Student: The target is a cold shock domain-containing protein from Bradyrhizobium: MPKGMVKLFKEDKGFGFIKPDTGGEDIFFHVTSLLPGVTPRPGDRVTFELGVDRRTGRSRADKVMMG

The starting antibody Fv, numbered sequentially along its heavy (HC) and light (LC) chains, is: VH: EVQLVESGGGLVQPGGSLRLSCAASGFTLRRHLMNWVRQAPGKGLEWVGEISNINGTVTTHYAESVKGRFTISRDDSKNSLYLQMNSLKTEDTAVYYCARIVGSPYVKYWGDSPKAPWGQGTTVTVSS VL: DIVMTQTPLSLSVTPGQPASISCKSSQSLVDYDGTNLLNWVLQKPGQSPQRLIYEASTRDSGVPDRFSGSGSGTDFTLKISRVEAEDVGVYYCMQSLKGLTFGQGTKLEIK

Structure prediction before any mutation:
């Protein structure tokens, strides 16, 4: 599964970005894609699934978990 | 401003091939989910397929009616989208549009706008 | 595949009168945050399609406020509060959750 580091989390607005280990552009995530109990902070290591976001037209991280 | 311009349409016999182009300006095409849509004479709009970039991996999906015959690709250096159409049938006669569908408030974090441009269309006629 | 069904397929409206178009989907169009990925597209005579409404109810920039969208899940409505001559054309609902799928279109004419 893809891995990366949380770059930004706007908790009050419900979204954030992950810097993927493989490089490339930062990957958007919405708080609804966080697994239960995950509260990411900048610098946290995360594992996630990749998909396309139908609203932004860009990559999206799903099923985000710590580690 | 964001703009899409299709070209490459023409008259072709059944079983023939044709490649359509869509030039994008005002945004970086490779970063976005892009679509081809067609409209047969006197008919409604029909989705043809999509191309996206999932973290450097190109992903495509097609309508069942064109799967195996049509291929969507892009050339990032020319900021252009292509539709390669093979084994053409009379049913493929249509105006072909490229389109970007975007509408999330989150697009502003990439400096994108929620504009959803459609091109002017290019006409493909498949007949004997 | 998601099937989109529009009614009516044709409308003839006196200028200044309201118009209403229904769109039903075979599957819920709700995305991950509760947003409905339903769009309304207008194709004026001789022109390319243009989007009017996205996310069920959000008007695109430059679209007059006489156009409004509503609905959720599988049932959606486009309303024009007062039809003008420039509103003639074919209106399509379009889902964008899984590929794109269009309704059959509703032709709006002035009588």
């Amino acid at each position: 599964m893809p891995k990366g580091m949380v770059k930004l989390f706007k908790e009050d607005k419900g979204f954030g970005f992950i810097k993927p280990d493989t490089g490339g552009e930062d990957i958007f995530f919405h708080v609804t894609s966080l697994l239960p109990g995950v509260t990411p902070r900048p610098g946290d290591r995360v594992t996630f699934e990749l998909g396309v976001d139908r609203r932004t037209g860009r990559s999206r991280a799903d099923k985000v978990m710590m580690g | 401003e964001v703009q899409l311009v299709e070209s490459g349409g023409g008259l072709v016999q059944p079983g023939g091939s044709l490649r359509l182009s869509c030039a994008a300006s005002g945004f970086t095409l490779r970063r976005h989910l892009m679509n081809w849509v067609r409209q047969a004479p006197g008919k409604g709009l029909e989705w043809v397929g999509e191309i996206s970039n999932i973290n450097g991996t190109v992903t495509t999906h097609y309508a069942e009616s064109v799967k195996g015959r049509f291929t969507i690709s892009r050339d990032d250096s020319k900021n252009s989208l292509y539709l390669q159409m093979n084994s053409l049938k009379t049913e493929d006669t249509a105006v072909y549009y490229c389109a970007r569908i975007v509408g999330s408030p989150y697009v502003k974090y990439w400096g994108d706008s929620p504009k959803a441009p459609w091109g002017q269309g290019t006409t493909v006629t498949v007949s004997s | 595949d998601i099937v989109m069904t529009q009614t009516p397929l044709s409308l003839s409206v006196t200028p200044g009168q309201p118009a209403s178009i229904s769109c039903k989907s075979s599957q819920s169009l709700v995305d991950y945050d509760g947003t409905n990925l339903l769009n309304w597209v207008l194709q004026k005579p001789g022109q390319s399609p243009q989007r009017l409404i996205y996310e069920a109810s959000t008007r695109d920039s430059g679209v007059p406020d006489r156009f409004s969208g509503s609905g959720s899940g599988t049932d959606f409505t486009l309303k024009i509060s007062r039809v003008e001559a420039e509103d003639v054309g074919v209106y399509y609902c379009m889902q964008s959750l899984k590929g794109l799928t269009f309704g059959q279109g509703t032709k709006l004419e002035i009588k």

Tutor: All structures and binding changes here are computed predictions, not laboratory measurements.

Student: What does HC S104Y do?

Tutor: HC S104 lies against target R55 and T56 and shares a backbone hydrogen bond with R55. The mutant is predicted to bind more weakly than the starting design, which remains our template. The tyrosine finds no lasting contact, and the backbone hydrogen bond between LC L97 and target R54 disappears. The ring probably cannot fit where serine sits.

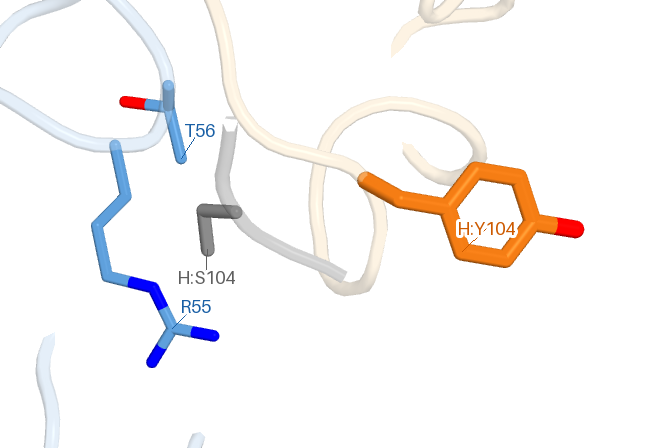
HC S104Y beside target R55 and T56, with the old side chain gray, the new one orange and target residues blue. Throughout, dashed lines are the polar contacts of just the one model drawn; the text goes by what most predictions agree on, which may be fewer bonds.

Student: What about HC S52R, in CDR-H2?

Tutor: This serine only grazes target V52. With arginine, the Fv is predicted to bind more weakly. The longer side chain packs against V52 but brings a positive charge near target R54, and packing on target G51 and T56 is reduced. Repulsion and crowding may both contribute.

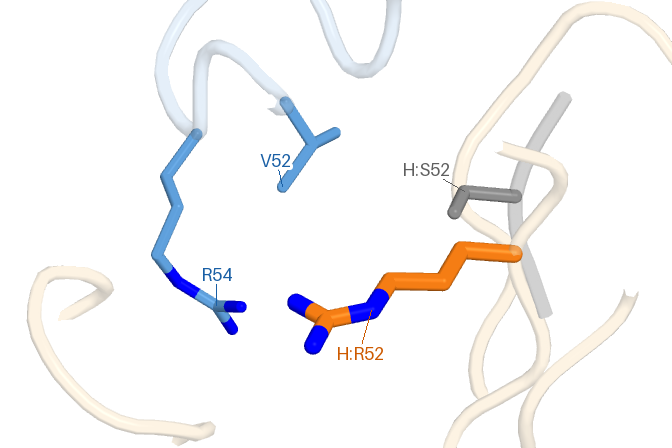
HC S52R with target V52 and R54.

Student: And LC Y32S, in CDR-L1?

Tutor: The tyrosine touches target H30, D53, R55 and R60, hydrogen bonding to D53. Predicted binding is about the same, so the template stays. Serine merely brushes target T32 and R60, but LC D31 gains a salt bridge to R60. Either that compensates, or the ring contributes less than its contacts suggest.

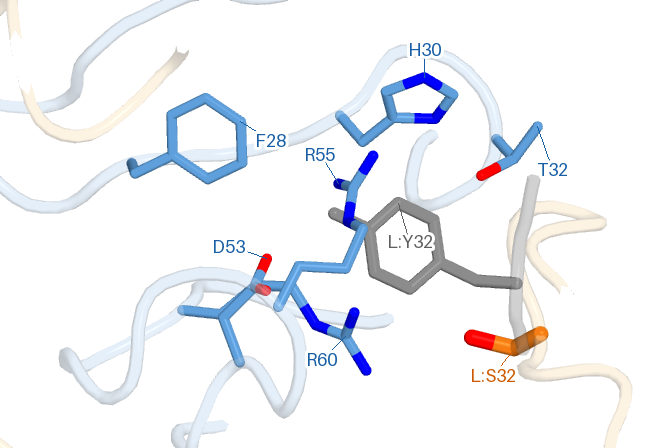
LC Y32S among target H30, T32, D53, R55 and R60.

Student: Suppose LC Y32P comes together with HC H32F and HC N55G?

Tutor: LC Y32 has the contacts just described, and HC H32 skims target T56, G57 and R58. HC N55 rests on target L50, with hydrogen bonds to target T22 and S59. This mutant is predicted to bind more tightly and becomes the template. HC F32 now packs against target R58, while the glycine and proline make little contact. LC D33 gains hydrogen bonds to target H30 and T32, and LC D31 replaces LC E55 in a salt bridge with target R55. Better packing or a resettled CDR-L1 could be responsible, but no single mutation can be credited.

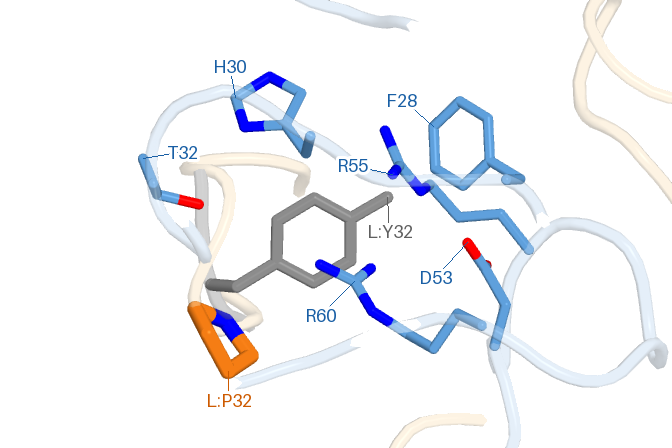
LC Y32P among target H30, T32, D53, R55 and R60.

Student: How does HC G103D fare, in CDR-H3?

Tutor: The glycine's backbone hydrogen bonds to that of target R55. The mutant is predicted to bind much more weakly. Aspartate keeps that bond and packs against R55, but HC S104 loses its packing there, and HC W110 leaves target T56. This stretch of loop may need glycine's small size or flexibility more than a charge complementary to arginine.

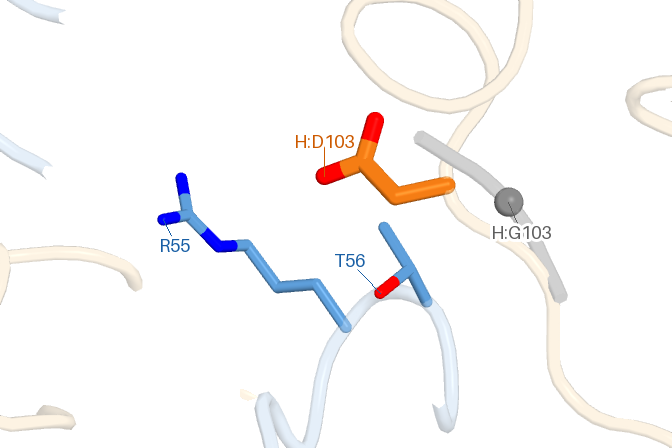
HC G103D next to target R55 and T56.

Student: What happens with HC S52N?

Tutor: The serine still has only a glancing contact with target V52, and replacing it is again predicted to weaken binding. Asparagine packs against V52, while HC R31 loses its packing on target R58. Since a neutral replacement also costs something, size probably matters here apart from charge.

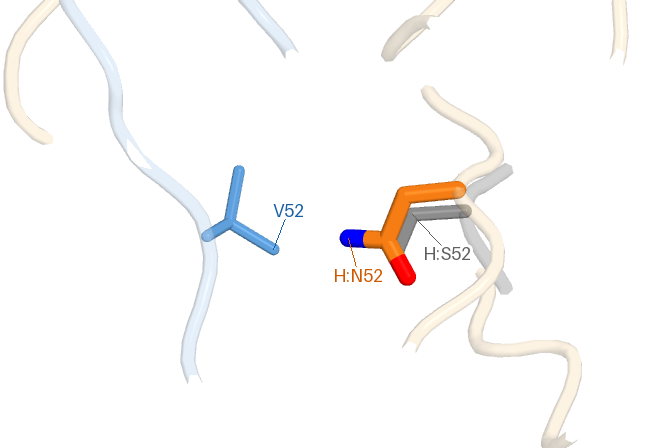
HC S52N beside target V52.

Student: And LC L100P, in CDR-L3?

Tutor: The leucine has no consistent contact with the target. The mutant is predicted to bind more tightly, so proline joins the template. It only brushes target R54, but elsewhere HC R31 gains a backbone hydrogen bond to target R58, HC V102 meets target R55, and HC S104 regains target T56. Some contacts go, including LC D31's salt bridge. The benefit looks indirect, perhaps through the way the loops sit together.

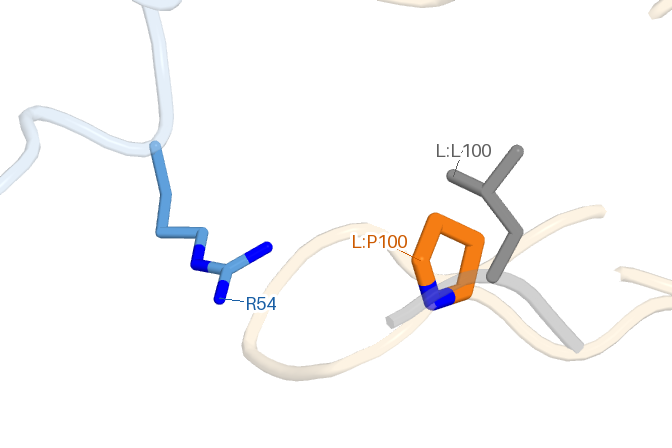
LC L100P near target R54.

Student: What if HC G55N restores the asparagine, alongside HC A116D?

Tutor: HC G55 grazes target L50, and HC A116 makes no regular contact. This pair is predicted to bind far more weakly. Asparagine packs against L50 without recovering its earlier hydrogen bonds, aspartate finds no partner, and HC R31 loses its backbone bond to target R58. The new charge might disturb CDR-H3, but the contacts do not explain so large a drop.

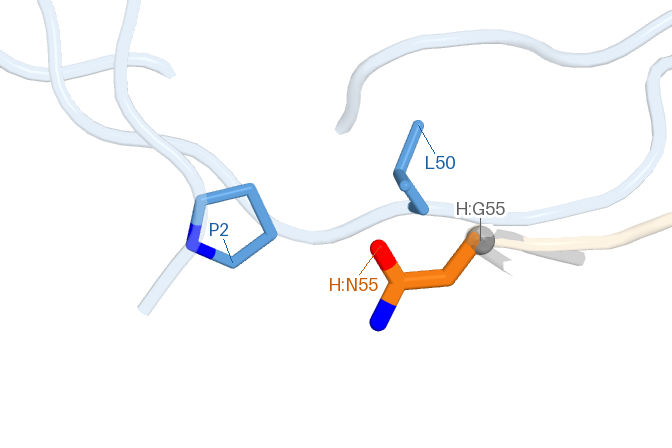
HC G55N with target P2 and L50.

Student: How about HC F32Y, HC L33S and LC E55L together?

Tutor: HC F32 leans on target R58, and LC E55 on target R55. HC L33 covers target V52 and G57, pairing backbones with G57. The combination is predicted to bind more weakly. Tyrosine adds a hydrogen bond to R58, serine adds one to G57, and the new leucine still meets R55. However, HC position 33 loses target V52. The added polar bonds may not repay that lost hydrophobic packing, though the mutations cannot be separated.

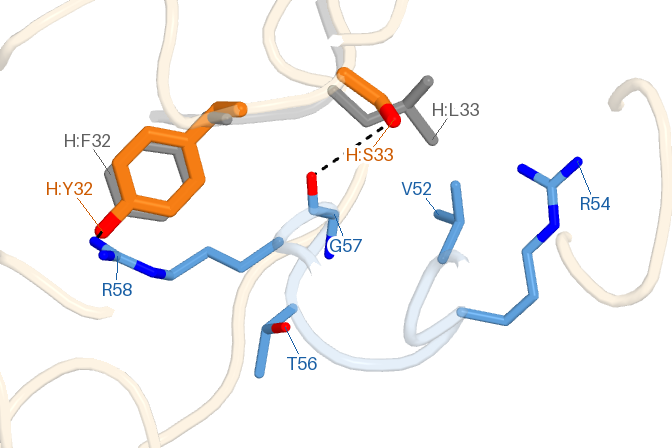
HC L33S and HC F32Y with target V52, G57 and R58.

Student: What comes of HC R31Q, HC Y109M and LC L97E?

Tutor: HC R31 forms a salt bridge with target E25 and contacts target R58 despite their like charges. HC Y109 packs against target L8, F17 and D26, hydrogen bonding to D26. LC L97 hardly reaches target R54. The mutant is predicted to bind much more weakly. Glutamine hydrogen bonds to E25, and glutamate stays peripheral. Methionine lies on target F15 and F17 but misses D26, and HC W110 loses its bond to the D26 backbone. Releasing D26 is one plausible cause.

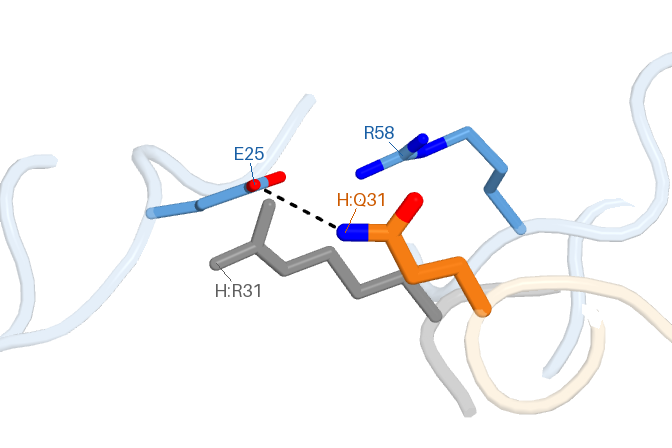
HC R31Q with target E25 and R58.

Student: And HC R31S with HC V107L?

Tutor: HC R31 pairs with target E25 beside target R58, as before, and HC V107 sits on target T56. This mutant is predicted to bind more tightly, and both mutations enter the template. Serine holds E25 by a hydrogen bond, while leucine reaches both T56 and R58. Relief of repulsion near R58 and fuller packing could each help.

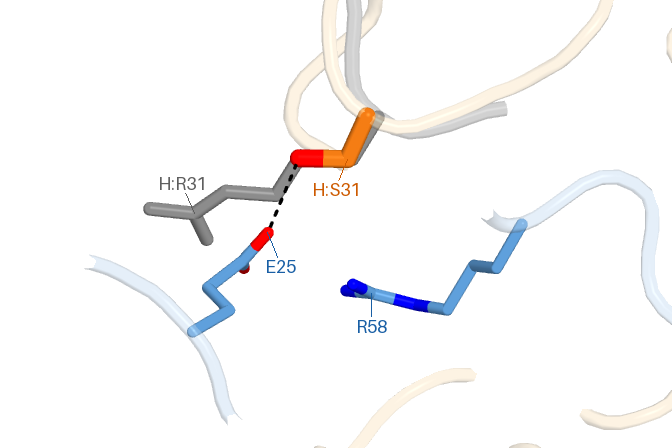
HC R31S with target E25 and R58.

Student: What do HC S104M and HC L107N do?

Tutor: HC S104 rests on target R55, and HC L107 spans target T56 and R58. The pair is predicted to bind far more weakly. Methionine only skims R55 and T56, asparagine has no stable contact, and HC Y106 comes off target F15 and F28. The disturbance seems to spread along CDR-H3 to its aromatic contacts.

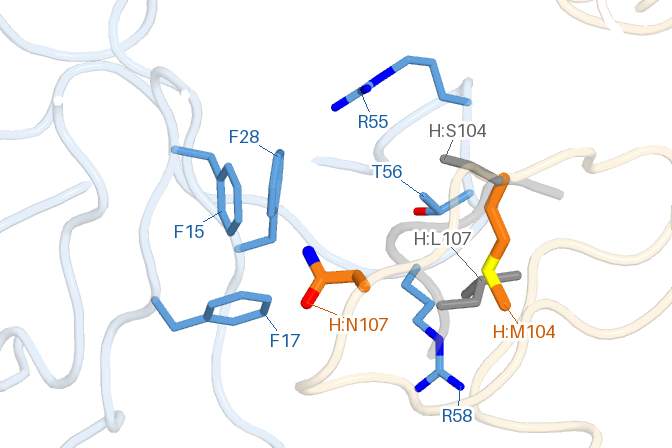
HC S104M and HC L107N with target F15, F28, R55, T56 and R58.

Student: What about HC L107F alone?

Tutor: It replaces the same leucine against target T56 and R58, and predicted binding is much weaker. Phenylalanine scarcely reaches T56, while HC V102 and LC L37 both let go of target R55. Being hydrophobic is apparently insufficient: a flat, rigid ring may not fit where a branched chain does.

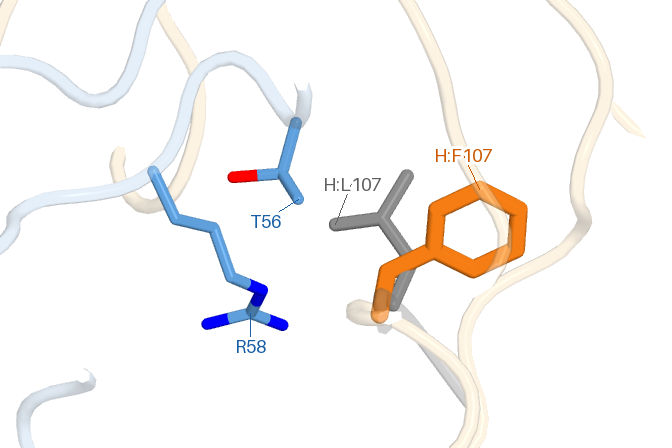
HC L107F beside target T56 and R58.

Student: How does HC S52R behave when paired with HC Y109N?

Tutor: HC S52 brushes target V52, while HC Y109 packs against target F17 and D26 and hydrogen bonds to D26. The mutant is predicted to bind much more weakly. Arginine again meets V52 close to positively charged target R54. Asparagine makes no lasting contact, and HC W110 also loses D26. The arginine is unfavorable alone in an earlier template, and removing the ring probably adds to the cost.

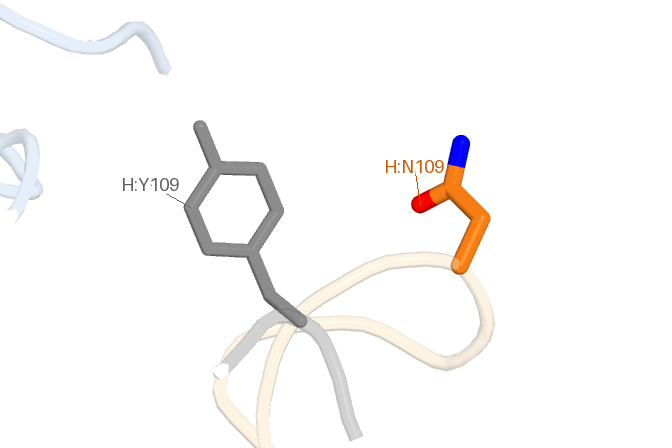
HC Y109N, with the template overlaid on the mutant's pose.

Student: And HC L107D?

Tutor: Here the leucine on target T56 and R58 gives way to an acid, and the Fv is predicted to bind far more weakly. Aspartate only grazes those residues and forms no salt bridge with R58. Other contacts hold, which suggests a local cost, from lost packing and perhaps from shielding a charge from water.

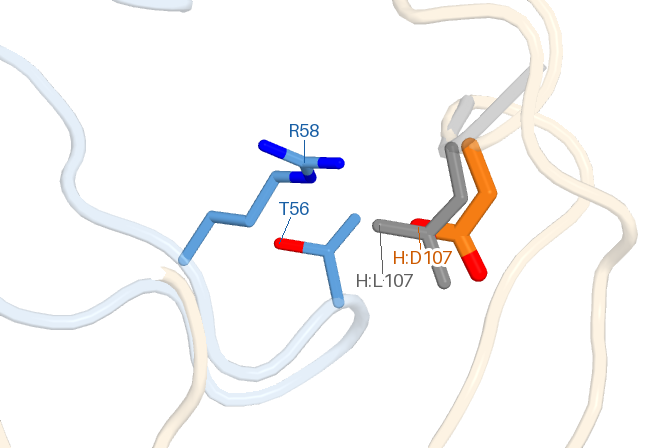
HC L107D beside target T56 and R58.

Student: What happens with HC V102L plus HC Y109M?

Tutor: The valine contacts target R55, and the tyrosine holds target F17 and D26. This mutant is predicted to bind much more weakly. Leucine shifts to target R54 and G57. Methionine spreads over target F15, F17 and F28, but neither it nor HC W110 holds D26. Every mutant replacing HC Y109 loses those hydrogen bonds, which suggests they matter, although each carries other mutations too.

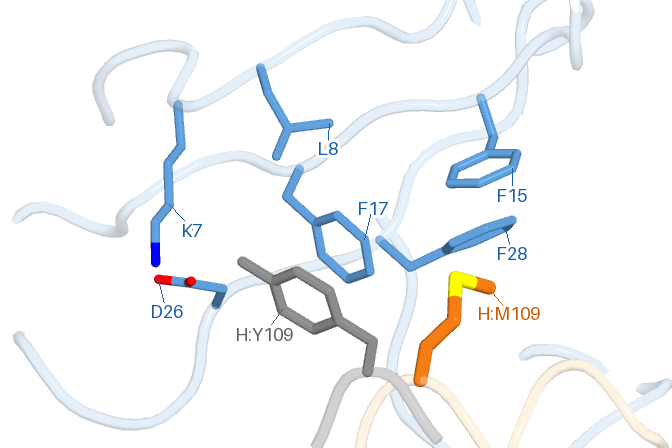
HC Y109M among target F15, F17, D26 and F28.

Student: What about HC S104Y combined with LC K98Y?

Tutor: HC S104 lies against target R55, and LC K98 has a backbone hydrogen bond to target R54. The combination is predicted to bind far more weakly. LC Y98 preserves that bond, whereas HC Y104 again finds no steady partner. HC S104Y is the likelier cause, given its earlier result alone, but LC K98Y may contribute.

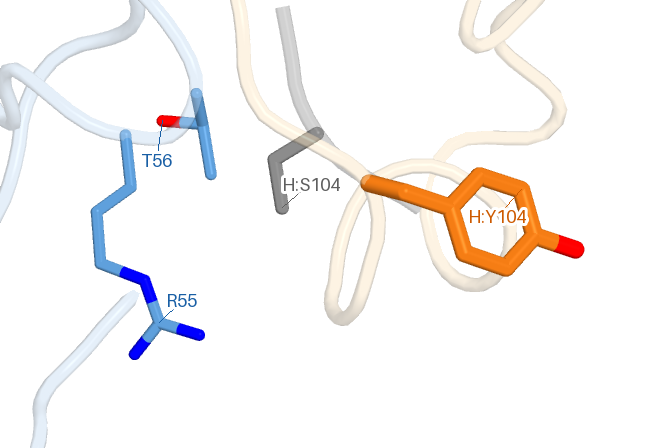
HC S104Y near target R55 and T56.

Student: And HC S104P?

Tutor: Exchanging that same serine on target R55 for proline is predicted to weaken binding greatly. Proline keeps only a faint contact with R55. HC L33, L107 and W110 also lose packing on target V52, R58 and D26, respectively. Proline restricts the backbone and lacks an amide hydrogen, so it may distort the loop.

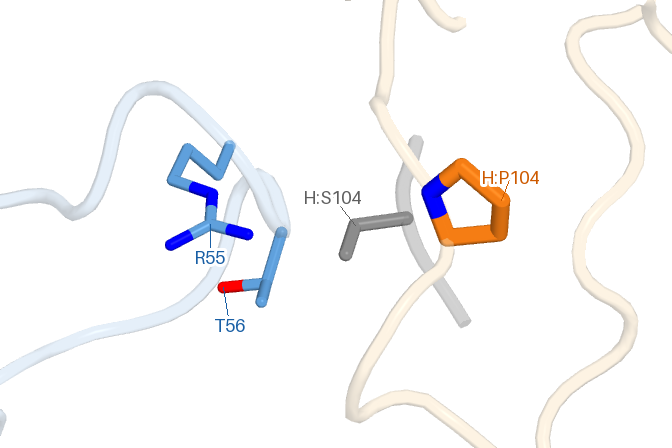
HC S104P near target R55 and T56.

Student: Which design comes out best overall?

Tutor: The template carrying HC R31S, H32F, N55G and V107L with LC Y32P and L100P. It is predicted to bind much more tightly than the start, with a confidently modelled interface.

Its sequence is: VH: EVQLVESGGGLVQPGGSLRLSCAASGFTLRSFLMNWVRQAPGKGLEWVGEISNIGGTVTTHYAESVKGRFTISRDDSKNSLYLQMNSLKTEDTAVYYCARIVGSPYLKYWGDSPKAPWGQGTTVTVSS VL: DIVMTQTPLSLSVTPGQPASISCKSSQSLVDPDGTNLLNWVLQKPGQSPQRLIYEASTRDSGVPDRFSGSGSGTDFTLKISRVEAEDVGVYYCMQSLKGPTFGQGTKLEIK

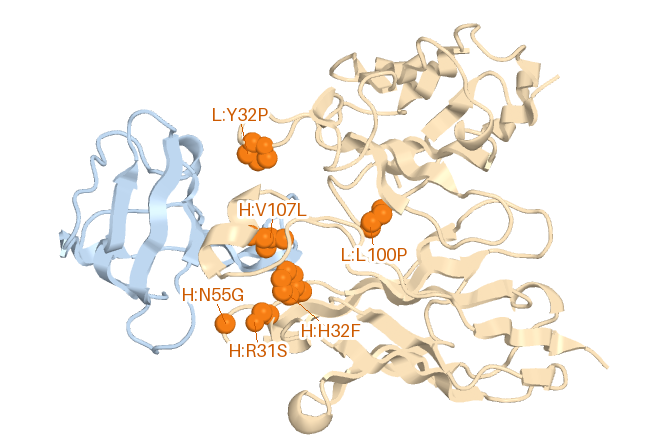
The whole final complex, with the target pale blue, the binder pale orange and side chains that differ from the start as orange spheres.

Student: So what does this target want from a binder?

Tutor: The predictions favor a close fit around target residues R54 to R58. HC E50, LC D33 and HC D112 supply acids for target R54, R55 and R58, respectively, while HC G103 and L33 pair backbones with target R55 and G57. Glycine is preferred at HC 103, serine at HC 104 and a branched aliphatic side chain at HC 107.

Target F15, F17 and F28 form an aromatic patch, covered by HC Y106, Y109 and W110, the latter two also hydrogen bonding to target D26. Rings that can donate a hydrogen bond appear to suit it. Proline is favored at LC 100, while HC S31, F32 and G55 and LC P32 have support only in combination.

The predictions argue against enlarging HC S52, putting bulk or proline at HC 104, using a ring or polar group at HC 107, and giving up HC Y109. They also disfavor aspartate at HC 103 or 107, where shape seems to count for more than the target's nearby positive charges.